User: What is the target?

Model: It is a DUF427 domain-containing protein from Stappiaceae, possibly just one domain of it.

User: Here are the sequences. Where is the site?

Target: MTATALQAFNDAIRNPGNPDHLMVIKDVPRRIRIYHGATLIADSTSALRVLEIGKSFYDPVFYLPEADLKTGLVPVDRSTHCPIKGDASYVAVDGTEIGWVYRTPIPMADRLTAHYAFWPAKVRVVEGE

Starting antibody Fv: VH: EVQLVESGGGLIQPGGSLRLSCVVSGFNFKKYGMSWIRQAPGKGLEWVSVIIRNVLTLYADSVKGRFTISRDSSQNTLYLQMNSLRAEDTAVYYCARLNSLLNAWGQGTLVTVSS VL: DIQMTQSPSPLSASVGDRVTITCQASQDISGYLNWYQQKPGKAPKLLIHDATKLEAGVPSRFSGSGSGTDFTFTISSLQPEDIATYYCQQYLKWPLTFGGGTKVEIK

Backbone model:
Amino acid sequence: MTATALQAFNDAIRNPGNPDHLMVIKDVPRRIRIYHGATLIADSTSALRVLEIGKSFYDPVFYLPEADLKTGLVPVDRSTHCPIKGDASYVAVDGTEIGWVYRTPIPMADRLTAHYAFWPAKVRVVEGE
Amino acid sequence: EVQLVESGGGLIQPGGSLRLSCVVSGFNFKKYGMSWIRQAPGKGLEWVSVIIRNVLTLYADSVKGRFTISRDSSQNTLYLQMNSLRAEDTAVYYCARLNSLLNAWGQGTLVTVSS
Amino acid sequence: DIQMTQSPSPLSASVGDRVTITCQASQDISGYLNWYQQKPGKAPKLLIHDATKLEAGVPSRFSGSGSGTDFTFTISSLQPEDIATYYCQQYLKWPLTFGGGTKVEIK
Repeated sequence: MTATALQAFNDAIRNPGNPDHLMVIKDVPRRIRIYHGATLIADSTSALRVLEIGKSFYDPVFYLPEADLKTGLVPVDRSTHCPIKGDASYVAVDGTEIGWVYRTPIPMADRLTAHYAFWPAKVRVVEGE
Repeated sequence: EVQLVESGGGLIQPGGSLRLSCVVSGFNFKKYGMSWIRQAPGKGLEWVSVIIRNVLTLYADSVKGRFTISRDSSQNTLYLQMNSLRAEDTAVYYCARLNSLLNAWGQGTLVTVSS
Repeated sequence: DIQMTQSPSPLSASVGDRVTITCQASQDISGYLNWYQQKPGKAPKLLIHDATKLEAGVPSRFSGSGSGTDFTFTISSLQPEDIATYYCQQYLKWPLTFGGGTKVEIK
């Protein structure tokens, strides 16, 4: 018997193979900029925010659409798999891996198609104008 | 509220072409994936194609190279360009909104491919 | 591609009967399965997602169960308005694939 989820999670995307693993995808109504050092990587008013629960409650992660990238990102020869998102490809700037992208996510995660997320240790996130 | 309206179906000979349209309203068209699904008379549902954020298009093997999905966000319209039509393409064609799920469907438009 | 096999098809039952439809996937799809209802002359309507989760407004007489490769859709007490064809559909992988459908008729 599964307990009723909190109302904030009514639109959650759940891992059917692990009901404790879920995410919620929300539109971000504010401008999000991503910097690596002095370099502007991305500047978006169309970002998504993913709230994910797995082994713990993970920090929110911004996902920015490819169209809002301001710097060329170089593919890294690395891929990982998430059961509720699909296969991630990784990207670098100036030889440093800074983030990942889901180019062809699994159907349940289609909203993340061609959206980039970034390692907190590698970038500075600025919210707002 | 959410509405999807297909048009452009009709009778065409094998080898011909048609372009289907799906006009949408009641949601932010740019934010969602859109899909075409077809149903041959008296048969089941078959997924045909999807377009997501104008950056990803995928096709069923049965239509690859012959059909092209596209969208015009300024007109809130989804398209399916169908070339080199075959008798087995005869079906009702539905457009559907994709938000992880195919949760809103149009009423369909009939395409008949016959000599 | 993941093939989906439904049974029975067709199915005749009386009002008030418990109706059970099964769906088998050609590979493990965990719980990545939807159920649709299609009434004659109408577009399909999503009833159940994630194998077990009812869409808003769907009557509680409808239910789904299963995981892996074997799934069951149940109408606990068939009503006249439930005359329709029911489809399962996997959404683990592209391409999306549907079962062949089960037409439910009233005796």

Model: It centres on the target's loops and short helix from Arg103 to His115, together with the Ile13 to Gly17 loop, Asp27 and Pro83. Numbering is sequential along each chain, and antibody residues carry VH or VL. Every structure and binding outcome here is computed, not measured.

User: Does mutating VH arginine 53 to asparagine and VH valine 55 to alanine favour or disfavour binding?

Model: It favours predicted binding, and this variant becomes the best design so far. In CDR-H2, VH Asn53 trades arginine's packing on His115 for a hydrogen bond to the Thr113 backbone. VH Ala55 only grazes Ala114, where valine packed. The short amide may suit this backbone, but neither mutation is tested alone.

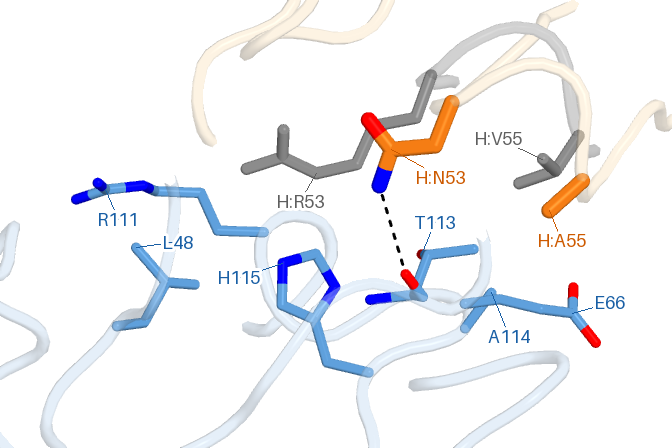
VH arginine 53 to asparagine and valine 55 to alanine near Thr113, Ala114 and His115, with old side chains gray, new ones orange and target residues blue. These views use one predicted model apiece and draw its polar contacts as dashes; a bond that most other predictions lack is treated as absent in the text.

User: Will the target be bound less tightly after mutating VL tryptophan 94 to tyrosine?

Model: Yes, less tightly in the prediction. VL Trp94 in CDR-L3 rests on Pro107 and hydrogen-bonds to the Pro105 backbone. Tyrosine keeps only the packing, probably because its hydroxyl cannot stand in for the indole NH.

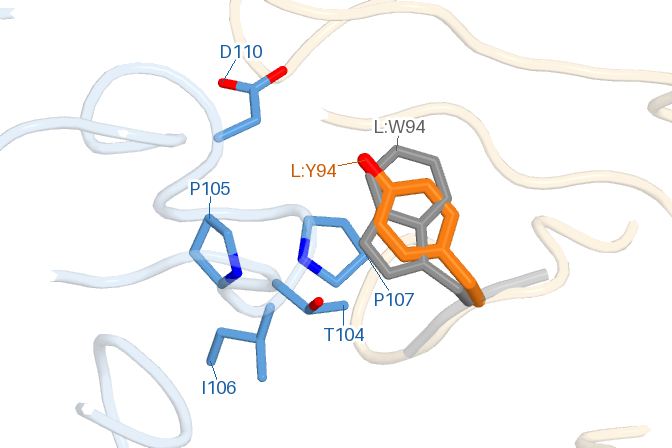
VL tryptophan 94 to tyrosine beside Pro105 and Pro107.

User: Would VL tyrosine 32 to phenylalanine tighten or loosen the grip?

Model: It is predicted to tighten it, and joins the best design so far. This CDR-L1 ring gives up its packing and backbone hydrogen bond at Arg14, keeps Pro16 and Met108, and gains Ile106. Without the hydroxyl, it may settle better on this nonpolar patch. Contacts also shift elsewhere: VL Ser30 now bonds to the Gly17 backbone and VL Asp50 meets Pro16, while hydrogen bonds from VH Ser100 to Asp110 and VL Lys53 to Asn10 are lost.

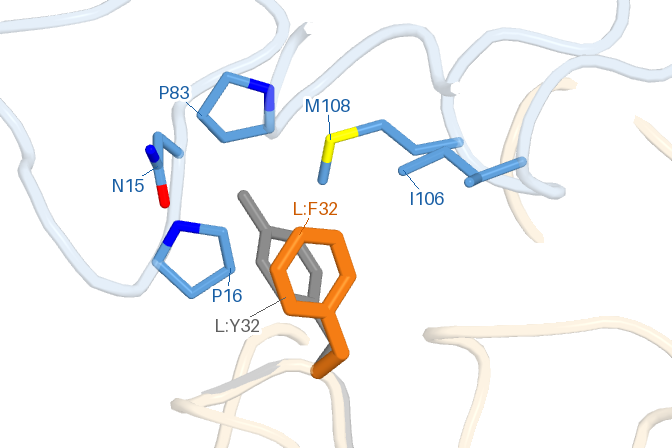
VL tyrosine 32 to phenylalanine near Pro16, Ile106 and Met108, with the old binder laid onto the new pose.

User: Would a variant with VH leucine 56 to isoleucine and VH serine 100 to proline bind weaker than the best design so far, or stronger?

Model: Much weaker, by the prediction. VH Ser100 in CDR-H3 hydrogen-bonds to the Met108 backbone and, through its own backbone, to Asp110. Proline, lacking both hydroxyl and backbone NH, merely packs on Met108. VH Ile56 loses leucine's contact with Thr104, and VH Ile52 leaves Thr113. Either mutation could contribute.

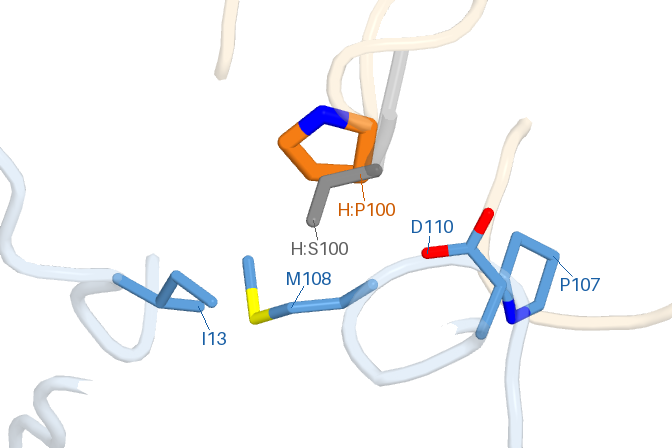
VH serine 100 to proline beside Met108 and Asp110.

User: Comment on whether VH isoleucine 52 to asparagine favours or disfavours binding.

Model: It strongly disfavours predicted binding. VH Ile52 lies against Asp110 and Thr113. Asparagine adds a hydrogen bond to Thr113 but leaves Asp110. Despite new bonds to Arg111 and His115 elsewhere, VH Asn53 and VH Ser100 lose their bonds to Thr113 and Asp110 respectively, and VH Leu56 leaves Thr104. Isoleucine's nonpolar shape may keep these neighbours seated.

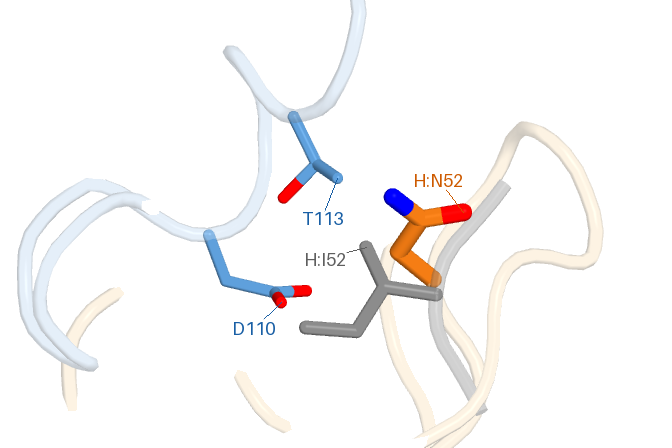
VH isoleucine 52 to asparagine beside Asp110 and Thr113.

User: Will binding be less tight after VL glycine 31 to asparagine?

Model: Yes, it is predicted to be far less tight. VL Gly31 brushes Pro16, whereas asparagine makes no lasting contact. VL Ser30 loses its Gly17 bond and VL Phe32 loses Ile106, suggesting that a side chain here unsettles CDR-L1.

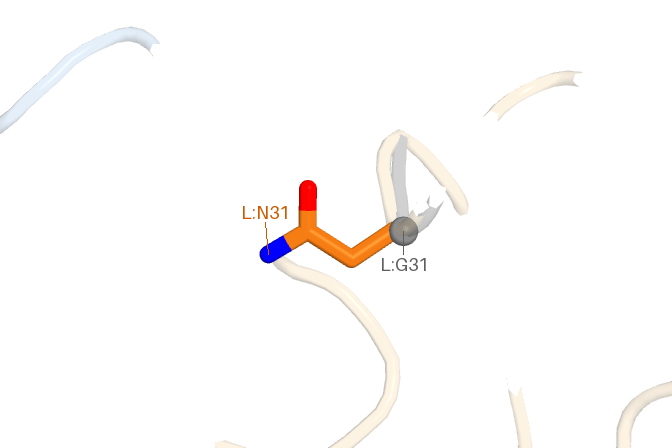
VL glycine 31 to asparagine, with the old binder laid onto the new pose and no target residue close enough to draw.

User: Would VH asparagine 99 to serine with VL serine 30 to arginine tighten or loosen the grip?

Model: Loosen it greatly, as modelled. Either residue at VH 99 only skims Asp110 and Arg111. VL Arg30 gives up serine's bond to the Gly17 backbone for a glancing contact with Pro83. That is a plausible cause, though the mutations are not separated.

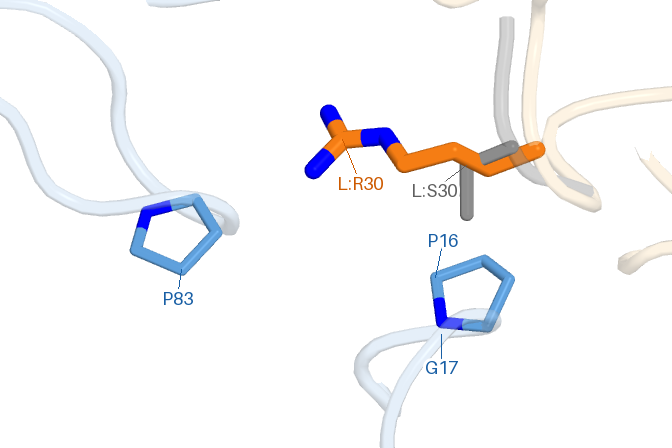
VL serine 30 to arginine near Pro16, Gly17 and Pro83.

User: With VL Phe32 now in place, would VL tryptophan 94 to tyrosine bind weaker or stronger?

Model: Weaker again in the prediction. The Pro107 packing survives and the Pro105 bond disappears, reinforcing the case for the indole.

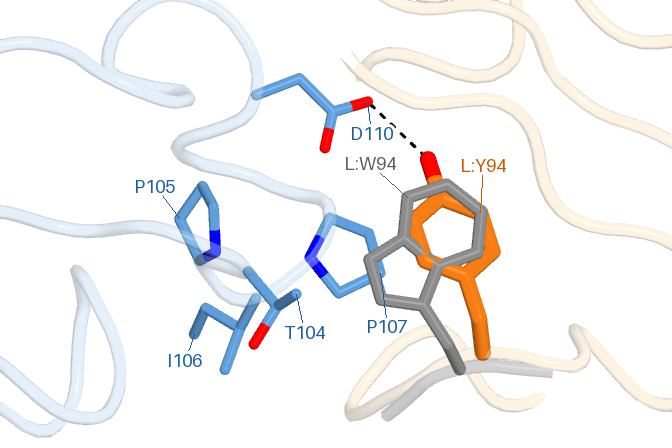
VL tryptophan 94 to tyrosine near Pro105, Ile106 and Pro107.

User: Do VL aspartate 50 to valine and VL lysine 93 to methionine together favour binding or disfavour it?

Model: They disfavour predicted binding. VL Val50 in CDR-L2 meets Pro16 as aspartate does, and VL Met93, like lysine, hardly reaches Pro107. Both remove a charge, but the contacts do not explain the decline.

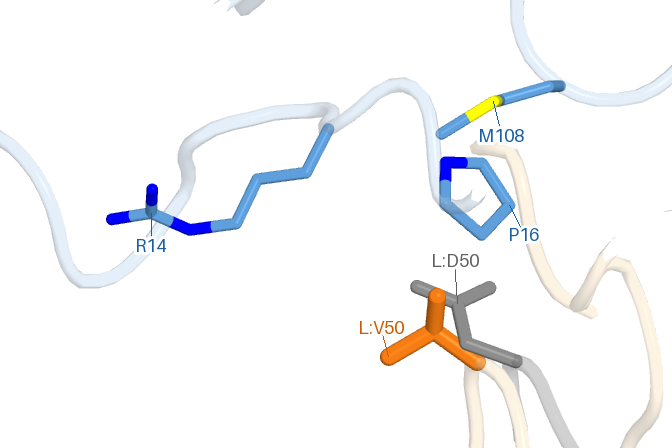
VL aspartate 50 to valine near Arg14, Pro16 and Met108.

User: Will the target be held less tightly after VL phenylalanine 32 to leucine?

Model: Yes, the predicted hold is weaker. Leucine keeps Met108 but loses Pro16 and Ile106, and VL Ser30's bond to Gly17 goes too. Gains elsewhere do not compensate. Leucine seems too small to span the patch the flat ring covers.

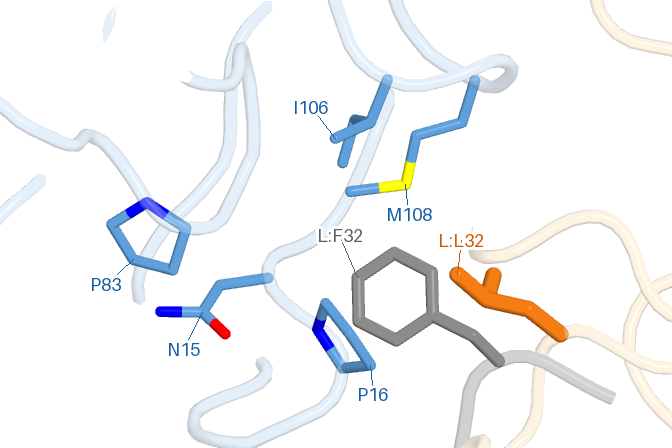
VL phenylalanine 32 to leucine near Pro16, Ile106 and Met108.

User: Would VH isoleucine 52 to proline tighten or loosen the grip?

Model: It is expected to loosen it sharply. Proline keeps Thr113 but leaves Asp110, and VH Asn53, VH Leu56 and VH Ser100 suffer the same losses as with asparagine. Being nonpolar is apparently not enough without isoleucine's shape.

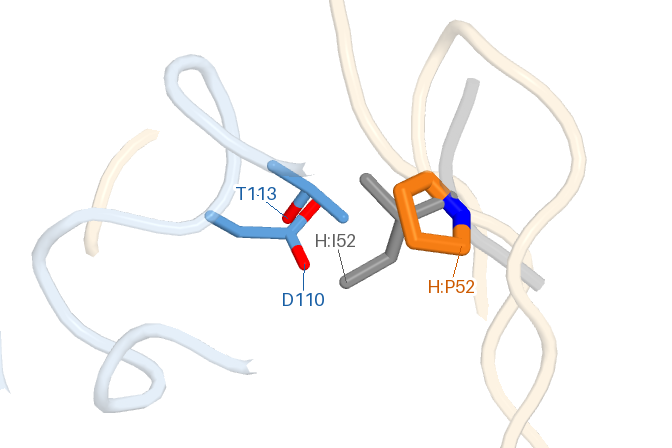
VH isoleucine 52 to proline beside Asp110 and Thr113.

User: Would VH asparagine 28 to threonine with VL phenylalanine 32 back to tyrosine bind weaker or stronger?

Model: Weaker, the prediction says. Neither residue at VH 28 contacts the target consistently. VL Tyr32 regains the Arg14 bond but loses Ile106, while VL Ser30's bond moves from Gly17 to Pro16 and VH Lys31's salt bridge with Asp27 breaks. This fits the earlier preference for phenylalanine, though the VH mutation may contribute.

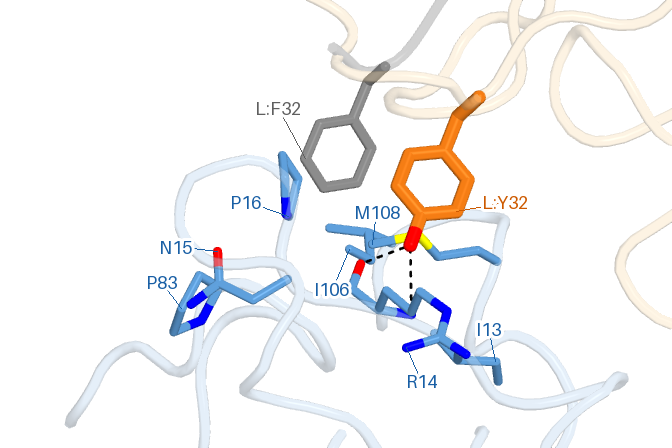
VL phenylalanine 32 to tyrosine near Arg14, Pro16, Ile106 and Met108.

User: Comment on whether VL glycine 31 to arginine favours or disfavours binding.

Model: It heavily disfavours modelled binding. Arginine packs on Pro16, which glycine only brushes, yet VL Ser30 loses its Gly17 bond, just as with asparagine. The loop may need glycine's small size or backbone freedom.

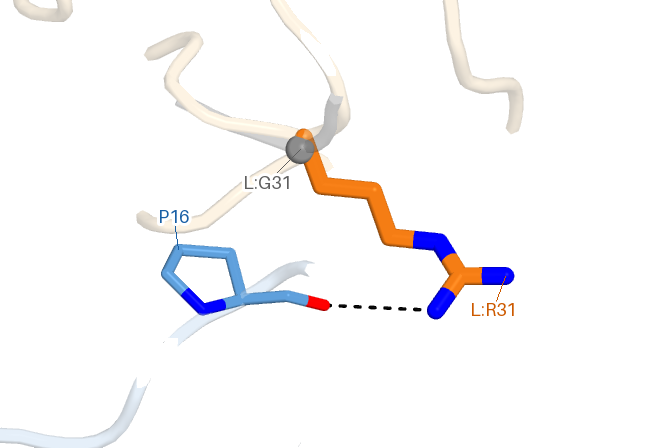
VL glycine 31 to arginine beside Pro16.

User: Will binding be less tight after VL tyrosine 91 to phenylalanine?

Model: No, about equally tight as computed, so VL Tyr91 stays. Both rings sit against Met108 from CDR-L3, so the hydroxyl appears dispensable.

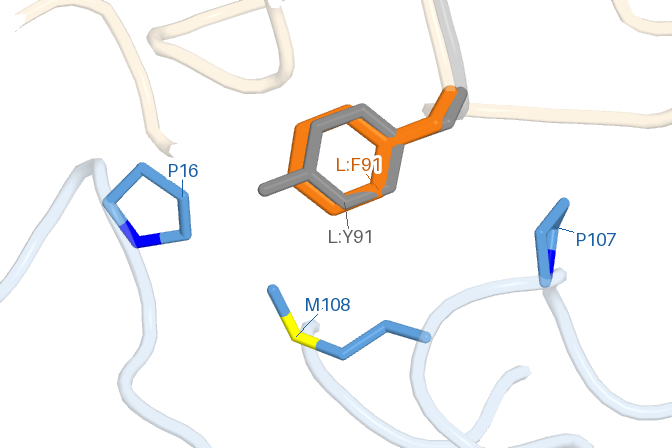
VL tyrosine 91 to phenylalanine near Pro107 and Met108.

User: Would VH asparagine 53 to histidine with VL phenylalanine 32 to isoleucine tighten or loosen the grip?

Model: Loosen it, in the prediction. VH His53 packs on Thr113 and His115 but forfeits the backbone bond. VL Ile32, like leucine, keeps only Met108, and VL Ser30 again loses Gly17. Either mutation could be responsible.

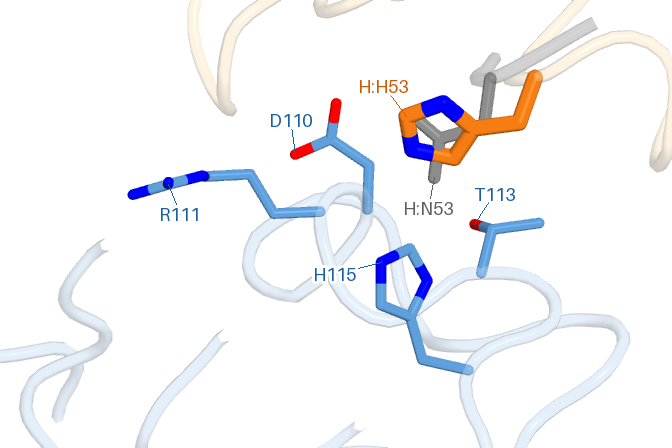
VH asparagine 53 to histidine near Thr113 and His115.

User: Which design is best overall?

Model: The one carrying VH arginine 53 to asparagine, VH valine 55 to alanine and VL tyrosine 32 to phenylalanine. It is predicted to bind far better than the start, with moderate confidence in the modelled interface.

Final design: VH: EVQLVESGGGLIQPGGSLRLSCVVSGFNFKKYGMSWIRQAPGKGLEWVSVIINNALTLYADSVKGRFTISRDSSQNTLYLQMNSLRAEDTAVYYCARLNSLLNAWGQGTLVTVSS VL: DIQMTQSPSPLSASVGDRVTITCQASQDISGFLNWYQQKPGKAPKLLIHDATKLEAGVPSRFSGSGSGTDFTFTISSLQPEDIATYYCQQYLKWPLTFGGGTKVEIK

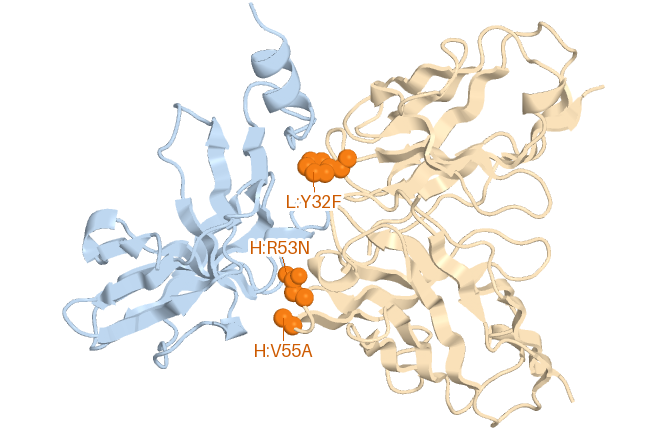
The whole final complex, target pale blue and binder pale orange, with side chains that differ from the start as orange spheres.

User: What does this target want from a binder?

Model: The predictions favour aromatic rings over its nonpolar loops: VL Phe32 across Pro16, Ile106 and Met108, tyrosine or phenylalanine at VL 91 on Met108, and VL Trp94 on Pro107, bonded to Pro105. They also favour VH Ile52 against Asp110 and Thr113, and glycine at VL 31.

Small polar side chains appear to suit the target's exposed backbone, with VH Asn53 at Thr113, VH Ser100 at Met108 and VL Ser30 at Gly17, although these positions change only in paired mutations. VH Leu56, VH Leu98, VL Asp50, VL Leu96 and the VH Lys31 salt bridge complete the interface.

The predictions argue against asparagine or arginine at VL 31, a hydroxyl or aliphatic side chain at VL 32, tyrosine at VL 94, and asparagine or proline at VH 52. They give little reason to pursue a new contact that displaces those around it.